Redesigning an antibody Fv against a deazaflavin-dependent nitroreductase

A protein surface that mixes aromatic rings with charged groups poses two problems at once: a binder must cover the rings closely, yet leave no buried polar group without a partner. The site considered here, on a deazaflavin-dependent nitroreductase from Actinomycetota, is of this kind. Its mostly helical surface displays tryptophan, phenylalanine and tyrosine beside arginine and glutamate.

Target sequence: MKKLLAYKTPNWSLKLMNAAHRAILKISGGKLLRTYGAMKILELTTTGRKSGQQHTILLSSPVQVGEKWLVVASKGGDPKHPAWYLNLAANPQVTFNPPGEPPVKALASTVTSPEERAELWPKVVKAFWQYAFYQYRTERQIPLVWLEPVKG

Starting antibody Fv: VH: EVQLVESGGGVVQPGGSLRLSCAASGFTSKKDAMHWVRQAPGKGLEWVSVILLEDGSIYYADSVKGRFSISRDDSKNSLYLQMNSLRTEDTALYYCAKNIRRRSSDGSGKLKFKAVWGQGTTVTVSS VL: QSVLTQPPSASGTPGQRVTISCSGSSSNIGINSVNWYQQLPGTAPKLLIYSDDDRPSGVPDRFSGSKSGTSASLAISGLQSEDEADYYCAAWDDSSPYVFGGGTKLTVL

A model of the two together, with the target as the first chain:
């Protein structure tokens, strides 16, 4: 398989890639960058926990149930949580959207139930086997986060 | 000190089966990973398969998918490779290898993985 | 062709410094640690360098590893006749949990 555009975006270039990703979506009609293997791509906007400023990043979602999208705070197995996770843990009111769609308000919630995690983790790994190896590389339990759209 | 000893190699005809064993001695952690790696005569190293001991996740090289099966017996500190539908190109010296997880000494929280190898067991697939 | 590319051979005379390159991509060396293995004739591979530049106990300090971008390098200073061996780089990869380079046969002249 290999993903059509897999791993073209190192973590250091997320802001630049976000702009380039949008340009590629515009040229391609959005199709080439809407999925990553069996996962769906999304833009997530969080509020900086120190700065209060909005930060937008590209993520992949391995599981969707109804309108809820699961995201994985793996940071490639880094010992520290990614900043976007720390931001949404402090302020769970976020926005997200598939590429080329308008942002929607959502509530982020971390999976804390061991039983729910045991049900979800095999699905996460099935969608993207590399998550098993990211977990193997770190002592922290990689957080799973539901993004649930909020209606007014 | 971790030591790995492979066994179960031999001569088989194409289409045959063999089961390789790898016995581990010394300290063992469920955070480790166990690999099979092979080397055909006069050729380089080729990764075959891995099992992550903590959650049992298993992966295979494309060249062996559907024919080889990795498994373990934690009570015996042993790793197995069941090889079915063998082909002449499977002829190789088969090594068992272990990635031992260590913390970095620099306080970063990063993990390092130190590999330990067995001496290998020979598989010959010949008419 | 290997995912990780090494020159098929290298040579030097005793006392010289020799380097062996390992070229990969952003899907392996660019984001993952590189190990180096030495394989003396007729023996199992031996870990020479792990985590890009760490030496296990018992490996002489004349062996060193480095990484820049998507390439890694093994350097051998003070070359000795017993260094004549095959050398392999290896790393994790996006499409395979582990990949080896094609190997470099080092000849000591």
């Amino acid at each position: 398989m290999k993903k059509l555009l897999a791993y073209k975006t190192p973590n250091w270039s997320l802001k630049l890639m976000n702009a380039a990703h949008r340009a590629i979506l515009k040229i391609s009609g959005g199709k080439l960058l809407r999925t990553y293997g069996a996962m769906k791509i999304l833009e997530l906007t969080t509020t900086g926990r120190k700065s209060g400023q909005q930060h937008t990043i590209l993520l992949s979602s391995p599981v969707q149930v109804g309108e809820k999208w699961l995201v994985v705070a793996s940071k490639g197995g880094d010992p520290k949580h990614p900043a976007w996770y720390l931001n949404l843990a402090a302020n769970p009111q976020v926005t997200f959207n598939p590429p080329g769609e308008p942002p929607v308000k959502a509530l982020a919630s971390t999976v804390t139930s061991p039983e729910e995690r045991a049900e979800l983790w095999p699905k996460v790994v099935k969608a993207f086997w590399q998550y098993a190896f990211y977990q193997y590389r770190t002592e922290r339990q990689i957080p799973l986060v539901w993004l649930e759209p909020v209606k007014g | 000190e971790v030591q790995l000893v492979e066994s179960g190699g031999g001569v088989v005809q194409p289409g045959g089966s063999l089961r390789l064993s790898c016995a581990a001695s010394g300290f063992t952690s469920k955070k480790d990973a166990m690999h099979w790696v092979r080397q055909a005569p006069g050729k380089g190293l080729e990764w075959v398969s891995v099992i992550l001991l903590e959650d049992g996740s298993i992966y295979y090289a494309d060249s062996v998918k559907g024919r080889f099966s990795i498994s373990r017996d934690d009570s015996k500190n042993s790793l197995y490779l069941q090889m079915n539908s063998l082909r002449t190109e499977d002829t190789a010296l088969y090594y068992c290898a272990k990635n031992i997880r260590r913390r970095s000494s620099d306080g970063s929280g990063k993990l390092k993985f130190k590999a330990v190898w067995g001496q290998g067991t020979t598989v010959t697939v010949s008419s | 062709q290997s995912v990780l590319t090494q020159p098929p051979s290298a040579s030097g005379t005793p006392g010289q410094r020799v380097t062996i390159s390992c070229s990969g991509s952003s899907s392996n060396i660019g984001i993952n640690s590189v190990n180096w293995y030495q394989q003396l004739p007729g023996t199992a591979p031996k870990l020479l360098i792990y985590s890009d530049d760490d030496r296990p106990s018992g490996v002489p300090d004349r062996f060193s590893g480095s990484k820049s971008g998507t390439s890694a390098s093994l350097a051998i200073s003070g070359l000795q006749s017993e260094d004549e061996a095959d050398y392999y780089c290896a790393a994790w990869d996006d499409s395979s949990p582990y990949v080896f380079g094609g190997g470099t046969k080092l000849t000591v002249l």

All structures and binding effects described here come from computation, not measurement. Antibody residues are marked heavy or light, and all others belong to the target. Numbering runs sequentially along each chain and follows no antibody scheme.

In the starting model, heavy Val50, Leu52 and Tyr59 and light Pro97 cover the patch formed by Trp129, Ala132 and Phe133. Heavy Ala33, Leu52 and Phe113 and light Trp92 surround Tyr136, while heavy Arg101 and Arg103 pair with Glu139. Each round is compared with the reference, the best design so far, which is initially this Fv.

Round 1. Heavy Asp32Thr and heavy Asn99Leu together are predicted to destabilize the complex greatly. Both original residues only graze Tyr136, and the variant cannot be placed reliably on the target. Such marginal contacts do not explain the loss, although these polar side chains may help shape their loops. The reference stands.

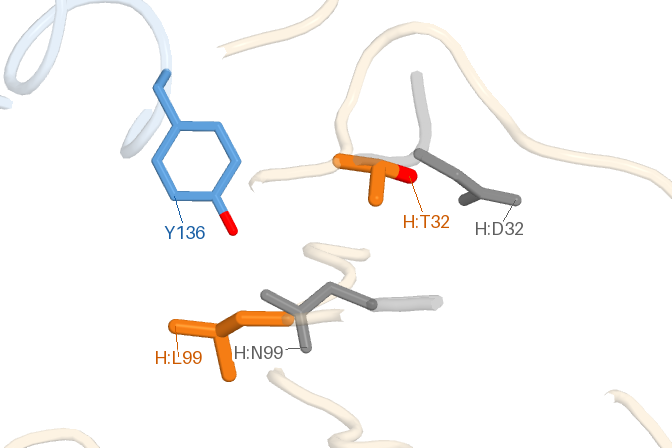
Heavy Asn99Leu and heavy Asp32Thr near Tyr136, with old side chains in gray, new ones in orange and target residues in blue. Here and below, any dashes link polar atoms that lie close in one sampled model; only those that persist from model to model count as bonds in the text.

Round 2. With heavy Ser57Gly and heavy Gly109Tyr, predicted binding is sharply reduced. Ser57 originally brushes Ala132 and Gly109 brushes Pro79, but no dependable binding geometry emerges after mutation. Adding glycine can loosen a loop, and replacing it can forbid a tight turn, so either change could be responsible. Neither is kept.

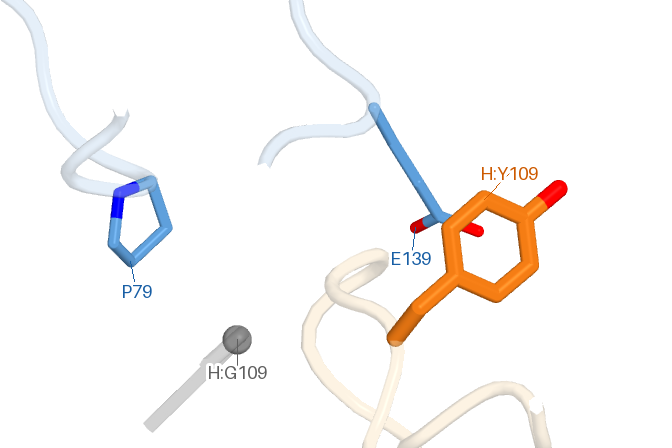
Heavy Gly109Tyr near Pro79 and Glu139, with the variant superimposed on the earlier design's pose.

Round 3. Light Asp94Ile and light Ser95Asp leave predicted binding essentially unchanged. Ile94 retains the backbone hydrogen bond to Gln130 and adds packing against Phe128 and Gln130, while Asp95 remains peripheral, skimming Trp129 and now Gln130. The pose shifts, and heavy Phe113 reaches Arg137. The added contacts bring no net benefit, so the reference is retained.

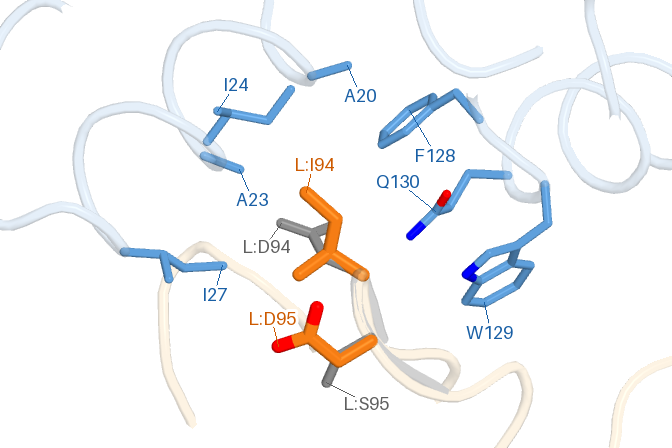
Light Asp94Ile and light Ser95Asp with Phe128, Trp129, Gln130 and other nearby target residues, the old binder superimposed on the new pose.

Round 4. The pairing of heavy Leu52Phe with light Pro97Trp is expected to reduce affinity severely. In the reference, heavy Leu52 lies against Ala132, Phe133 and Tyr136, and light Pro97 against Trp129 and Phe133. The variant has no trustworthy docked arrangement. Larger rings plausibly overfill a space that is already occupied, and losing proline may also reshape light CDR3. Both are discarded.

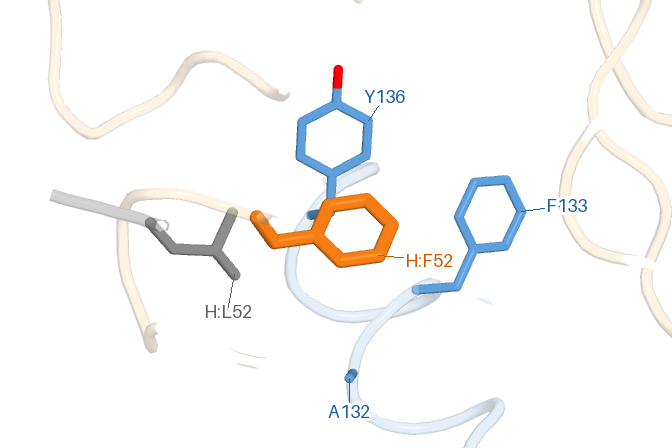
Heavy Leu52Phe beside Ala132, Phe133 and Tyr136.

Round 5. Predicted binding is reduced by light Asn32Leu and light Asp94Thr. Leu32 rests against Arg137 but cannot make the hydrogen bond that asparagine supplies. Thr94 preserves the backbone bond to Gln130, and heavy Phe113 again gains contact with Arg137. Crowding a charged group with nonpolar atoms while removing its polar partner may be costly, though an effect of threonine cannot be excluded. The reference stays.

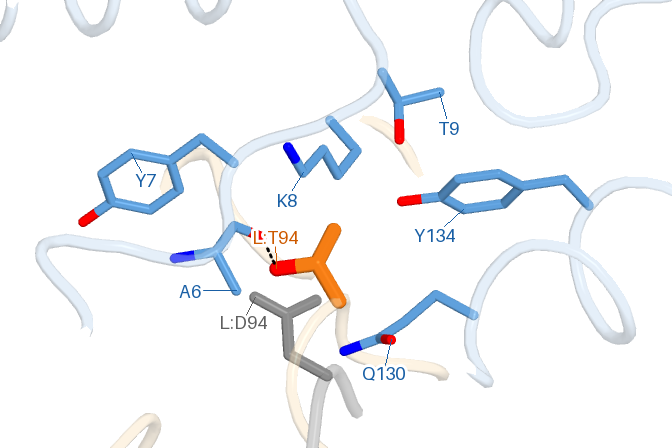
Light Asp94Thr with Gln130, Tyr134 and the target segment from Ala6 to Thr9.

Round 6. Heavy Arg101Trp and light Ser95Thr bring a large drop in predicted binding. Heavy Arg101 forms a salt bridge with Glu139 in the reference, whereas light Ser95 only just reaches Trp129. The variant's position on the target is uncertain. Replacing a flexible cation with a bulky neutral ring beside a carboxylate is the likelier cause, but it is not tested alone. The pair is dropped.

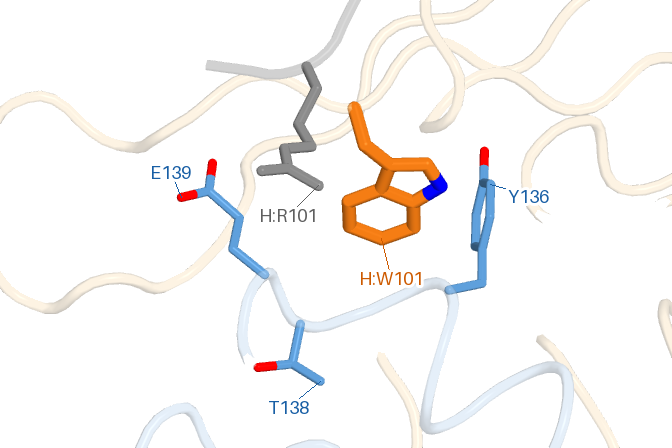
Heavy Arg101Trp near Tyr136, Thr138 and Glu139.

Round 7. Combining heavy Leu52Pro with heavy Leu111Ile is predicted to destabilize the complex markedly. Leu52 sits in the aromatic patch and Leu111 lies along Arg137, Thr138 and Glu139; without them, no credible complex is modelled. Proline restricts the backbone, and isoleucine branches closer to it than leucine does. Hydrophobicity alone therefore seems insufficient at one or both positions, and the leucines remain.

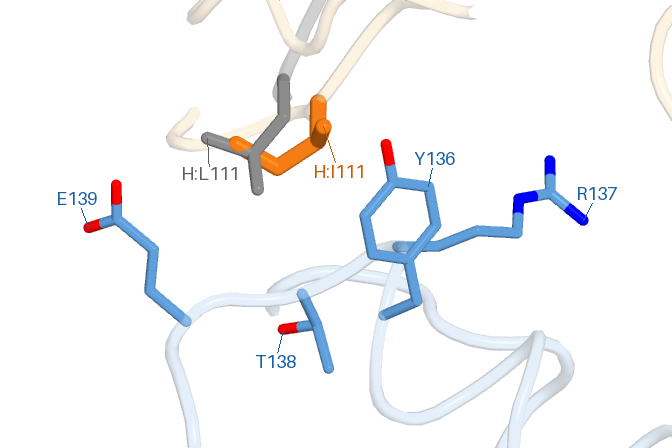
Heavy Leu111Ile beside the target segment from Tyr136 to Glu139.

Round 8. Affinity is expected to fall steeply with heavy Tyr59Leu and heavy Phe113Gln. Tyr59 covers Trp129 and Phe133 and hydrogen-bonds to the Trp129 backbone, while Phe113 meets Tyr136. The variant yields no reliable binding mode. Both mutations remove a ring that faces target rings, which suggests that broad, flat surfaces matter here. The reference is unaltered.

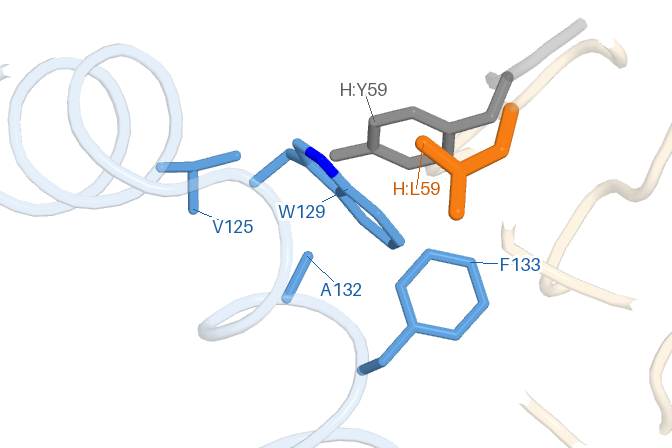
Heavy Tyr59Leu with Val125, Trp129, Ala132 and Phe133, the variant superimposed on the earlier design's pose.

Round 9. Heavy Asp55Glu and heavy Tyr59Phe are expected to enhance affinity. Asp55 only skirts Trp121 and Ala132, whereas glutamate, one methylene longer, hydrogen-bonds to Trp121. Phe59 gives up the hydroxyl's hydrogen bond but still covers Trp129 and Phe133, and now Ala132 as well. The pose adjusts, and the backbone of light Asp94 gains a bond to Trp129. Taken with round 8, this suggests that the ring at heavy 59 matters more than the hydroxyl. The double mutant becomes the reference.

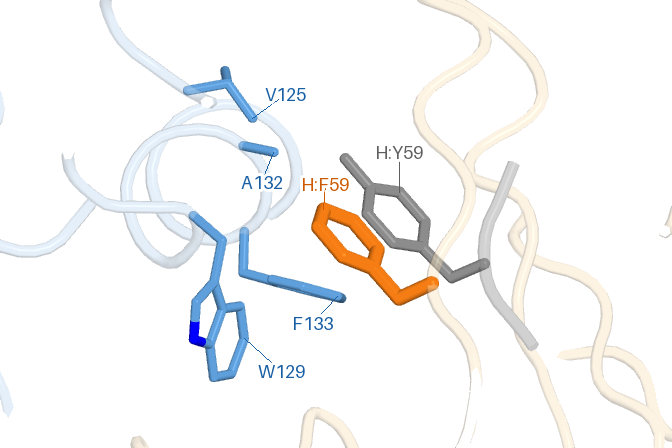
Heavy Tyr59Phe among Val125, Trp129, Ala132 and Phe133.

Round 10. Predicted binding is reduced when heavy Gly109Leu accompanies light Asp53His. Heavy Leu109 gains contact with Thr138, but the pose moves and heavy Leu111 loses its hold on Arg137, Thr138 and Glu139. Light Asp53 touches Lys2 in the reference, while histidine finds no lasting partner. As in round 2, a side chain at heavy 109 may disturb CDR3, here apparently displacing a more useful neighbor. Neither mutation is adopted.

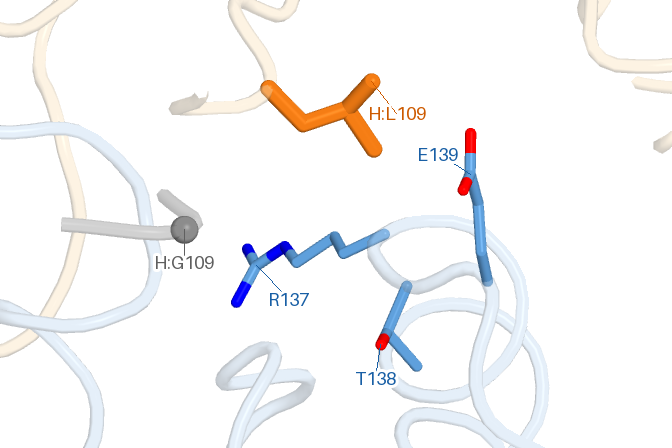
Heavy Gly109Leu near Arg137, Thr138 and Glu139, with the old binder superimposed on the new pose.

Round 11. Heavy Leu52Met with heavy Arg103Glu is predicted to destabilize the complex strongly. Met52 keeps Phe133 and Tyr136 but loses Ala132. Glu103 hardly reaches Glu139, replacing a salt bridge with a like charge, and heavy Glu55 loses its bond to Trp121. Heavy Lys31 now pairs with Glu139 and heavy Arg101 bonds to the Thr138 backbone, but these gains do not compensate. Charge repulsion and poorer fit are both plausible causes. The round 9 reference holds.

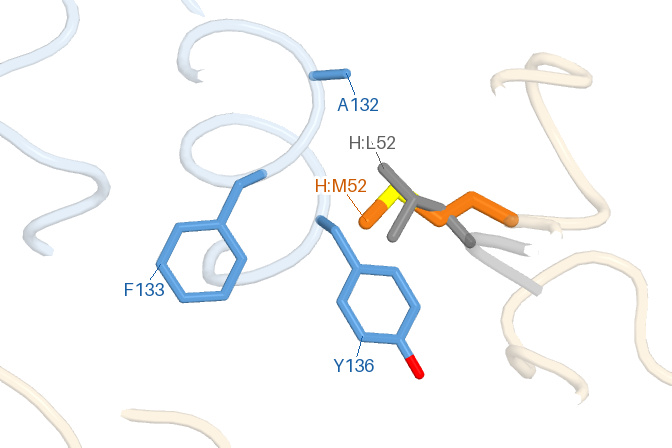
Heavy Leu52Met beside Ala132, Phe133 and Tyr136.

Round 12. Together, heavy Glu55Asn and light Asp94Tyr are expected to reduce affinity. The shorter heavy Asn55 loses the hydrogen bond to Trp121. Light Tyr94 bonds to Tyr36 and lies against Tyr36, Phe128 and Gln130, keeping its backbone bond to Gln130 but not the one to Trp129. As in round 3, extra contacts at light 94 bring no overall gain, and the lost Trp121 bond may outweigh them. Both mutations are set aside.

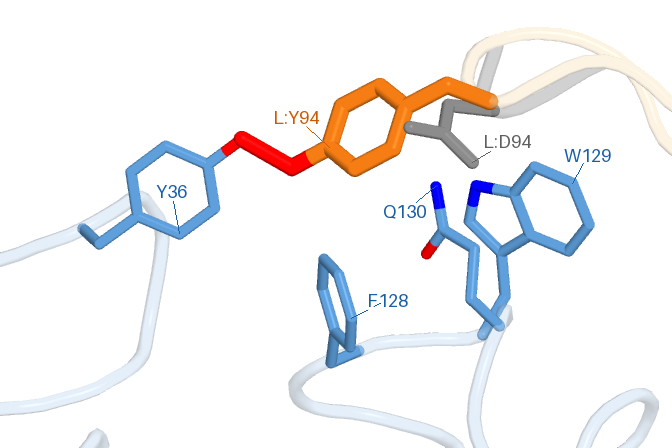
Light Asp94Tyr with Tyr36, Phe128, Trp129 and Gln130.

Round 13. With heavy Ser57Asn and light Trp92Met, predicted binding is improved. Heavy Ser57 only grazes Val125 and Ala132, whereas asparagine settles against Ala132. Light Trp92 contacts Phe133 in the current reference, and methionine reaches both Phe133 and Trp129, perhaps because a flexible chain fits better between rings. The pose shifts at the expense of hydrogen bonds from light Asn32 to Arg137, from the heavy Ala33 backbone to Tyr136, and from the light Asp94 backbone to Trp129. Closer packing appears to outweigh these losses, and the variant becomes the reference.

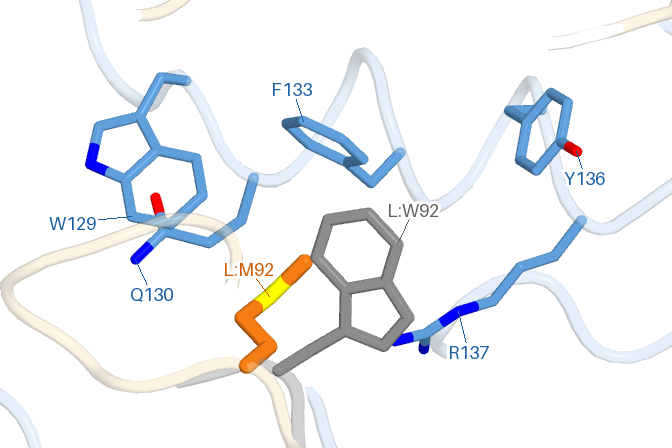
Light Trp92Met with Trp129, Gln130, Phe133, Tyr136 and Arg137.

Round 14. Heavy Lys114Glu and light Ser33Phe are predicted to stabilize the complex. Neither lysine nor glutamate at heavy 114 makes persistent contact with the target. Light Ser33 makes none either, but phenylalanine reaches Ala6 and Arg137 as the pose shifts. An aromatic face suits both a methyl group and an arginine side chain, making it the more evident explanation, although the charge reversal could act indirectly. Both mutations enter the reference.

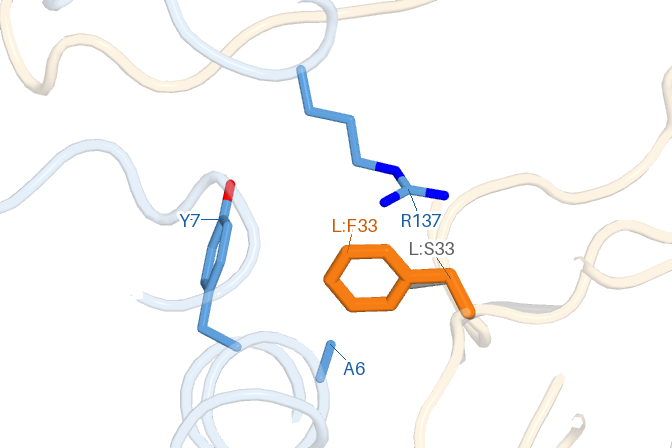
Light Ser33Phe near Ala6, Tyr7 and Arg137.

The round 14 design is the best overall, with greatly improved predicted binding relative to the start and a confidently modelled interface. It carries heavy Asp55Glu, Ser57Asn, Tyr59Phe and Lys114Glu, together with light Ser33Phe and Trp92Met.

Final antibody Fv: VH: EVQLVESGGGVVQPGGSLRLSCAASGFTSKKDAMHWVRQAPGKGLEWVSVILLEEGNIFYADSVKGRFSISRDDSKNSLYLQMNSLRTEDTALYYCAKNIRRRSSDGSGKLKFEAVWGQGTTVTVSS VL: QSVLTQPPSASGTPGQRVTISCSGSSSNIGINFVNWYQQLPGTAPKLLIYSDDDRPSGVPDRFSGSKSGTSASLAISGLQSEDEADYYCAAMDDSSPYVFGGGTKLTVL

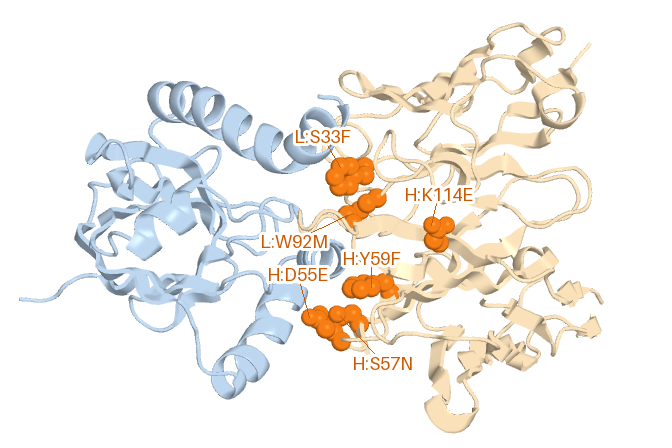
The final complex, with the target in pale blue, the binder in pale orange and side chains that differ from the start as orange spheres.

For this target, the predictions favor a closely fitted nonpolar cover over Trp129, Ala132, Phe133 and Tyr136. That means aromatic rings at heavy 59 and 113, leucine at heavy 52, methionine at light 92, and the compact heavy Ala33, heavy Val50 and light Pro97. Around this core, they favor a glutamate at heavy 55 long enough to reach Trp121, asparagine at heavy 57 against Ala132, and a ring at light 33 against Ala6 and Arg137. Heavy CDR3 is best left with Leu111 along Arg137 to Glu139, Arg103 paired with Glu139, and Arg101, which in the final model engages Tyr136.

The predictions disfavor extra bulk in the core, replacement of heavy Leu52 or Gly109, and negative charge facing Glu139, and they show no reward for adding contacts at light 94. Because every mutation is tested with a partner, these preferences for individual positions remain inferences.